# A nanobody against a Sulfolobales nucleotidyl transferase domain

The target is a polymerase nucleotidyl transferase domain-containing protein from the archaeal order Sulfolobales, and the sequence here may be just one domain of it. The binding site combines a largely hydrophobic helix face with a neighboring strand and loops rich in aspartate.

Target sequence: MVKSKSAIESQKRMEELVRDTVYRLNERFPLREVYVFGSRARGDYKDTSDIDLIFVVDGMKDVGIIERMEAISPFIRGDVDFVVISPEEKEGHKLMKGARKVWGRGEGFLGLPVDRSD

Starting nanobody (VHH): EVQLVESGGGLVQPGGSLRLSCAASGRTSRIFVYGWFRQAPGKGRELVASIYGKLGFTYYPDSVEGRFTISRDNAKRMVYLQMNSLRAEDTAVYYCAARRPGAPPDDYQYWGQGTQVTVSS

The predicted pose of the binder on its target:
Amino acid sequence: MVKSKSAIESQKRMEELVRDTVYRLNERFPLREVYVFGSRARGDYKDTSDIDLIFVVDGMKDVGIIERMEAISPFIRGDVDFVVISPEEKEGHKLMKGARKVWGRGEGFLGLPVDRSD
Amino acid sequence: EVQLVESGGGLVQPGGSLRLSCAASGRTSRIFVYGWFRQAPGKGRELVASIYGKLGFTYYPDSVEGRFTISRDNAKRMVYLQMNSLRAEDTAVYYCAARRPGAPPDDYQYWGQGTQVTVSS
């Protein structure tokens, strides 16, 4: 059962997970932006829900999707499901609809959405 | 800890179809890839399908491409293998397997007990 207070604490825990993941990836990859999608972008997540992330990484346009995921997976810890796209792929990408930016190079961490969906 | 239990194997005629199921339990949120493997008598174990992440990107070797389809139902914690146009050479024990993030592509940590598929006239 998901409770309001428990859901808020779950989102804060997920913010720490995202921040740690970004720091690890940014040491090894030209990470440009990170977005949340799925239930945590919509606000209908449960305490036990994974966090669904889009990593926007320079230099990936000629790398197959599975190869991108394999390259990133060693740096993923915890309950994160993800996809990797290149900046050139953002416009028109299906997952970007409803996705919310949570980190940007030069912008820092922007936080996870709490109650909104678009 | 993840546990995998296969079902749906059996005897089928050439050209027939079977659907295998894999029930996953435990901490399945940490699984990066589910795979179906098979092992025929006297042969090594070979991958016949794999599915990555929640978005479900799939891979198939040439031997089964177009005939086999892997899918998953995340809510039910099920992974399926739909096998169509079966041939005698598809006869094998089929295993469901799962791999965590960071493991080498050939290093699956969790395995089911296997289910026999026999394709015979």

Every structure and outcome here is a computer prediction, and none is a laboratory measurement. Numbering runs sequentially along each chain and follows no antibody scheme.

At the start, the nanobody's Phe32, Tyr52 and Phe57 gather around the target's Met69. Its Lys54 pairs with the target's Asp50 and Asp52, and its Arg99 with Glu70. Each variant is compared with its parent, the best design so far.

## CDR2 and the helix face

Predicted affinity after T58P stands above that of the parent. The nanobody's Thr58 only grazes the target's Ile66, and proline makes no lasting contact, so the contacts don't explain the gain. Proline may stiffen the backbone next to position 57. T58P carries forward.

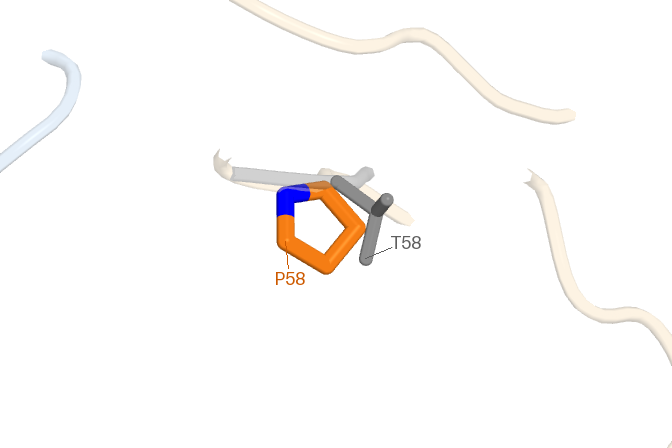
T58P, with no target residue near enough to draw; in the close-ups, old side chains are gray, new ones orange and target residues blue. Throughout, dashed lines are the polar contacts of just the one model drawn; the description keeps to bonds found in a majority of the models.

Versus the parent, R30S/F57Y is probably the stronger binder. In CDR1, Arg30 lies against the target's Gly78 and forms a salt bridge with Asp79, which serine merely brushes. Tyr57 keeps phenylalanine's contacts with the target's Ile65 and Met69 but loses Val83. These losses don't account for the gain, and neither mutation can be credited alone. Both are kept.

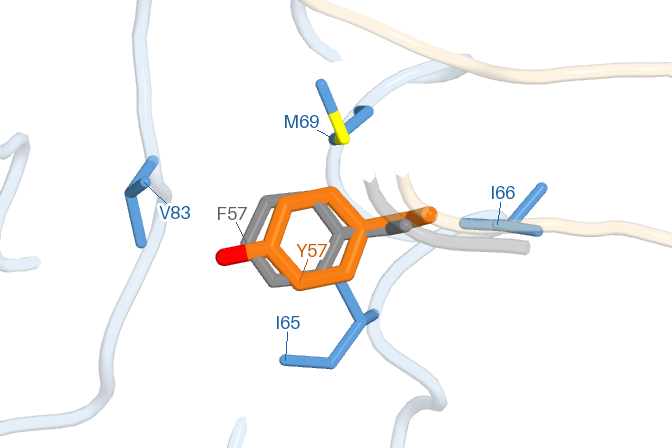
F57Y beside the target's Ile65, Ile66, Met69 and Val83.

The predicted effect of Y57F/P101R on binding is a reduction. Phe57 regains the target's Val83, while Arg101 keeps proline's contact with Ile76 and adds a hydrogen bond to the Gly78 backbone. Next door, however, the nanobody's Gly102 loses its backbone-to-backbone hydrogen bond with the target's Ser73. A shift in CDR3 may cost more than the new contacts repay. The parent stays.

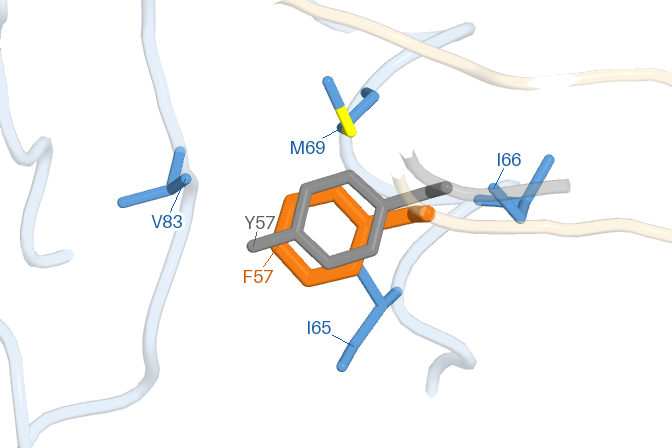
Y57F with the target's Ile65, Ile66, Met69 and Val83.

## CDR3 and the helix glutamates

For G56S/P105R, the computed strength of binding holds about steady. Position 56 has no stable contact as either glycine or serine. Pro105 hardly reaches the target's Glu70, whereas arginine rests against it and forms salt bridges with Glu67 and Glu70. Exposed charge pairs often gain little over contact with water, which may apply here. Neither mutation is kept.

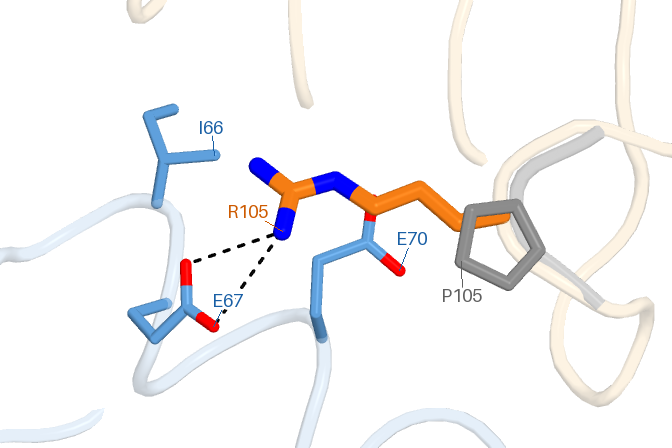
P105R near the target's Ile66, Glu67 and Glu70.

With R99G/P105H in place, predicted binding is far weaker than for the parent. No reliable bound arrangement emerges, so the new contacts are unknown. Glycine cannot replace Arg99's salt bridge to the target's Glu70 and also loosens the backbone. That seems a likelier cause than changing the lightly engaged Pro105, though the two are not separated.

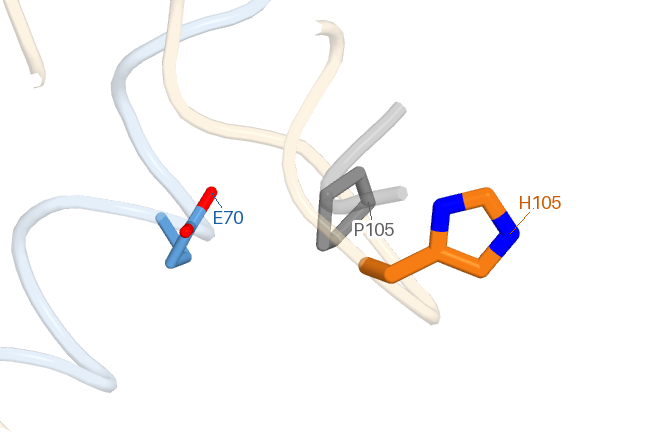
P105H and the target's Glu70, with the variant laid onto the parent's pose.

Modelled affinity after Y57K/G102A/P105R falls far below the parent's, and the complex cannot be placed with confidence. Lysine puts a charge where Tyr57 covers the target's hydrophobic Ile65 and Met69. Alanine adds a methyl group where Gly102's backbone bonds to the target's Ser73. P105R was tolerated alongside G56S, so suspicion falls on the other two.

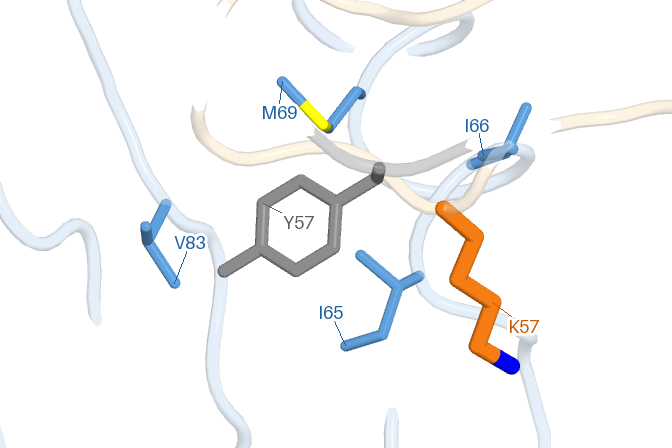
Y57K laid onto the parent's pose, by the target's Ile65, Ile66, Met69 and Val83.

## Between the helix and the aspartates

Compared with the parent, Y52F is probably the weaker binder. The ring still sits against the target's Ile66, Met69 and Glu70, but without the hydroxyl it cannot hydrogen-bond to Glu70. That bond appears useful in this parent, which keeps its tyrosine.

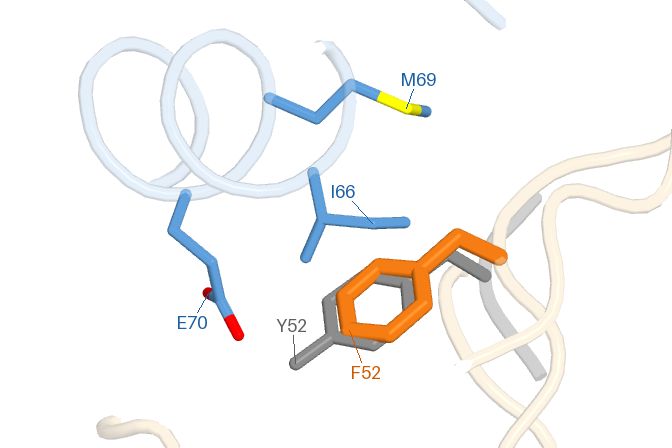
Y52F against the target's Ile66, Met69 and Glu70.

The computed effect of G53D/R99F/P101K is a large reduction in binding, with no dependable pose. Gly53 lies just within reach of the target's Met69 and Asp81, where an aspartate could meet both crowding and repulsion. Phe99 gives up the salt bridge to Glu70, and Lys101 replaces the proline resting on Ile76. Any of these could contribute.

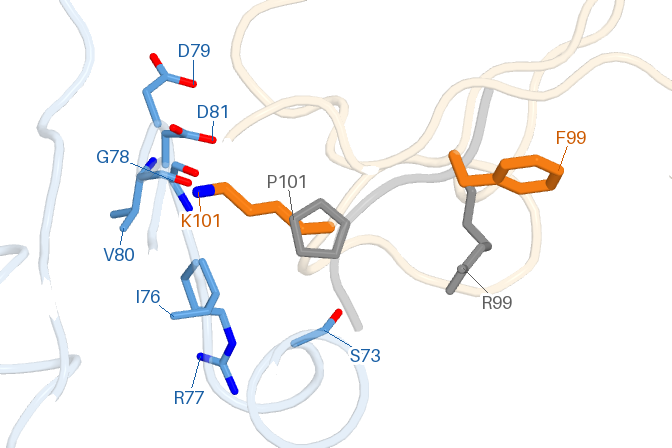
P101K and R99F laid onto the parent's pose, with the target's Ser73 and Ile76 through Asp81.

For S30Y/G53R/Y57D, predicted binding strength shrinks sharply, and again the pose is unresolved. Large side chains replace Ser30, near the target's Asp79, and Gly53, near Met69 and Asp81. Asp57 trades the ring on Ile65 and Met69 for a short, charged group that is poorly suited to covering them.

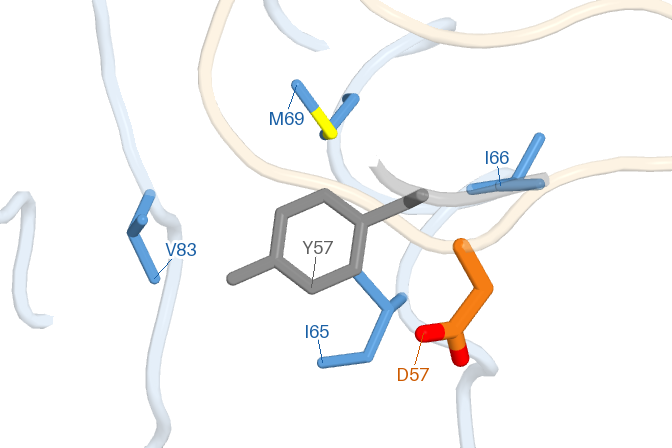
Y57D laid onto the parent's pose, among the target's Ile65, Ile66, Met69 and Val83.

With K54Y/Y57E, binding is expected to be much weaker than for the parent, and no trustworthy pose is found. Lys54 forms salt bridges with the target's Asp50 and Asp52, and also leans on Asp81 and shares a backbone hydrogen bond with it. Tyrosine lacks the charge for those bridges, while Glu57 brings an acid to the hydrophobic patch. Both changes plausibly hurt, and the parent remains R30S/F57Y/T58P.

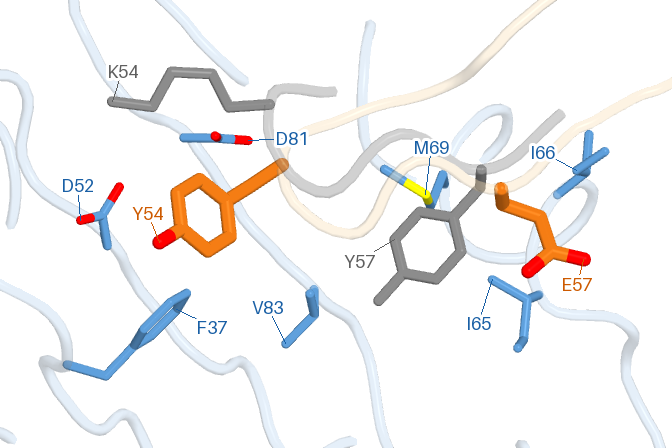
K54Y and Y57E with the target's Phe37, Asp52, Ile65, Ile66, Met69, Asp81 and Val83.

## The CDR2 rings and their surroundings

Predicted affinity after Y52F/Y59H/P101N rises above the parent's. Phe52 again keeps its packing and loses the bond to the target's Glu70, while His59, like tyrosine, only skims Ile66. Asn101 retains proline's contact with Ile76 and adds hydrogen bonds to the backbone of the target's Gly78 and Val80.

Elsewhere, the nanobody's Arg27 gains a salt bridge to Asp79, Ser29 settles against that same residue, and Tyr57 reaches Ile66, although Gly102 loses one of its bonds to Ser73. Since Y52F alone was unfavorable, the gain probably comes from its companions or the combination, with asparagine's amide a plausible contributor. All three carry forward.

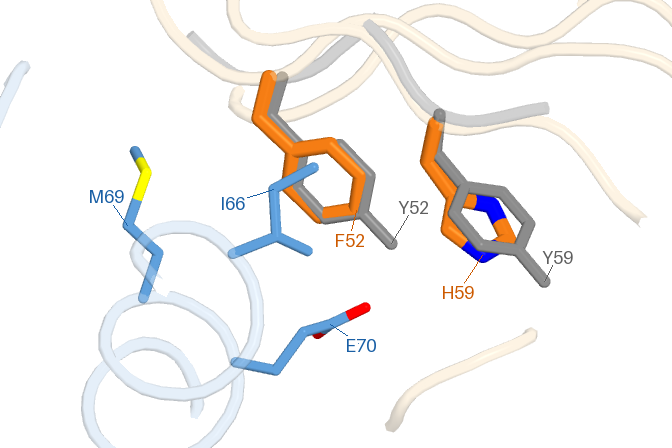
Y52F and Y59H beside the target's Ile66, Met69 and Glu70.

Versus this new parent, Y57F is probably an equally good binder. Either ring contacts the target's Ile65, Ile66, Met69 and Val83, so the hydroxyl seems dispensable. This also suggests that P101R caused the earlier Y57F/P101R loss, though the parent differed. Tyr57 stays.

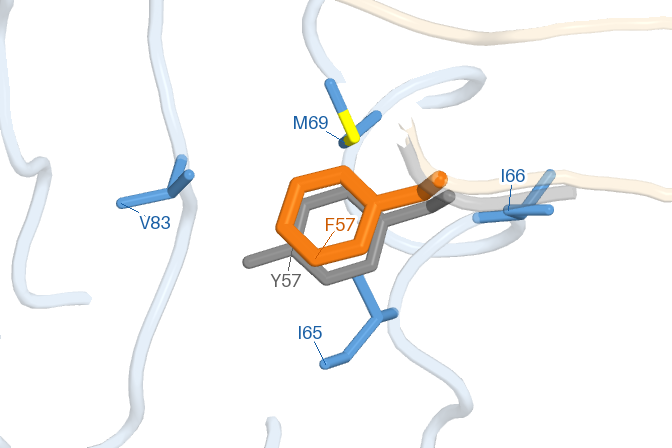
Y57F in the Phe52 parent, with the target's Ile65, Ile66, Met69 and Val83.

The modelled effect of Y57M is a steep drop in binding. Methionine holds on to the target's Ile65 but lets go of Ile66, Met69 and Val83. Hydrophobicity alone appears insufficient: a broad ring spans this patch in a way the slender, flexible chain does not.

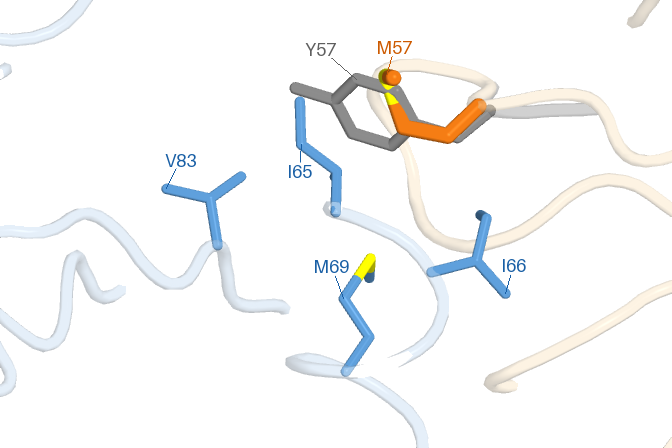
Y57M next to the target's Ile65, Ile66, Met69 and Val83.

## The loop from Ile76 to Asp79

For S29Y/H59F/N101Y, the expected strength of binding declines greatly. Tyr29 loses serine's hydrogen bond and close fit with the target's Asp79, and Phe59 loses even histidine's faint contact with Ile66. Tyr101 keeps Ile76 and the bond to Val80, but not the bond to Gly78.

The nanobody's Gly102 recovers a bond to Ser73, yet Arg27 parts from Asp79 and Tyr57 from Ile66 and Val83. The larger rings may be pushing the nanobody out of position, and none is kept.

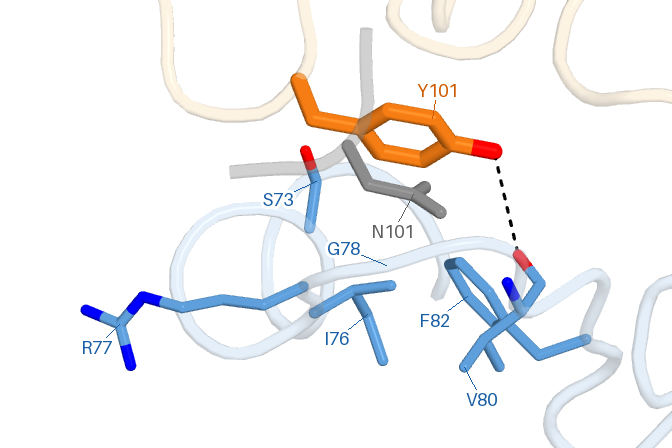
N101Y with the target's Ser73, Ile76, Arg77, Gly78, Val80 and Phe82.

With S30A in place, predicted binding is stronger than for the parent. Serine brushes the target's Gly78 and Asp79, and alanine only Asp79. The larger changes occur elsewhere: the nanobody's Phe32 gains contact with Asp81, His59 settles on Ile66 as Tyr57 leaves it, and Asn101 swaps its bond to Gly78 for one to Ser73. Dropping a hydroxyl that has no clear partner may let the interface seat better. S30A carries forward.

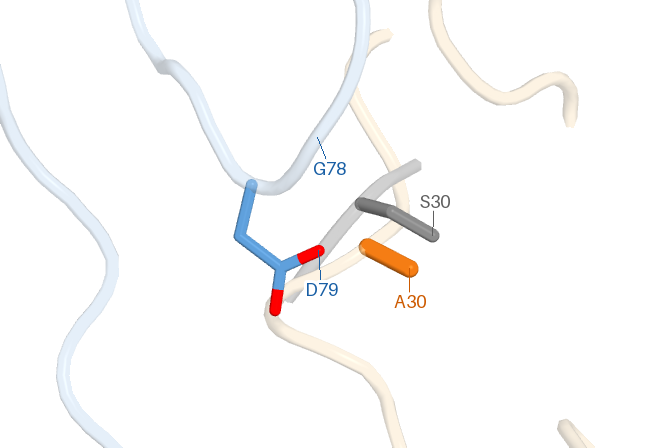
S30A beside the target's Gly78 and Asp79.

Computed affinity after N101D lies far below the parent's, with no convincing pose. Asn101 rests on the target's Ile76 and hydrogen-bonds to Ser73 and the Val80 backbone. Aspartate is nearly the same shape, but it lacks the amide's hydrogen-bond donor and brings negative charge toward an acidic surface. Either difference could explain the loss, and asparagine stays.

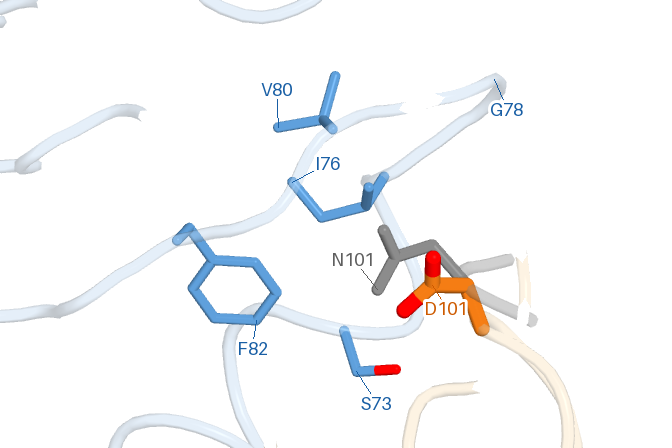
N101D among the target's Ser73, Ile76, Gly78, Val80 and Phe82.

## The whole interface

The best design is the S30A variant, which differs from the start by R30A/Y52F/F57Y/T58P/Y59H/P101N. It is predicted to bind far better than the starting nanobody, with a confidently modelled interface.

Final sequence: EVQLVESGGGLVQPGGSLRLSCAASGRTSAIFVYGWFRQAPGKGRELVASIFGKLGYPHYPDSVEGRFTISRDNAKRMVYLQMNSLRAEDTAVYYCAARRNGAPPDDYQYWGQGTQVTVSS

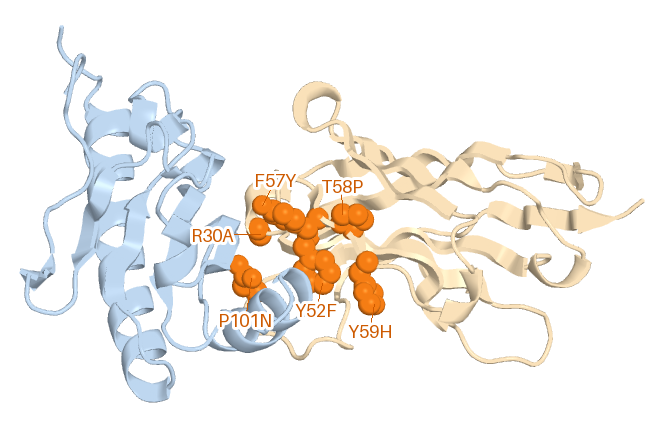
The final complex, with the target pale blue, the nanobody pale orange and side chains that differ from the start as orange spheres.

The predictions favor aromatic cover for the target's Ile65, Ile66, Met69 and Val83. Nanobody position 57 takes tyrosine or phenylalanine, supported by Phe32 and a ring at 52, where phenylalanine is favored only in combination with Y59H/P101N. Leu55 extends the hydrophobic contact to the target's Phe37 and Leu95, and proline is preferred at 58.

Around that core, the best models pair positive side chains with the target's acids: Lys54 with Asp50 and Asp52, Arg99 with Glu70, and Arg27 with Asp79. They favor small residues at 29 and 30, a neutral amide at 101, and Gly102 lying backbone to backbone with the target's Ser73 and Ile76. An extra arginine at 105 shows no evident benefit.

The clearest changes to avoid are methionine at 57 and aspartate at 101. Charge at 57, replacement of Gly53 or Gly102, loss of Lys54 or Arg99, and bulky rings at 29 or 30 also look unfavorable in the predictions, though each was seen only alongside other mutations.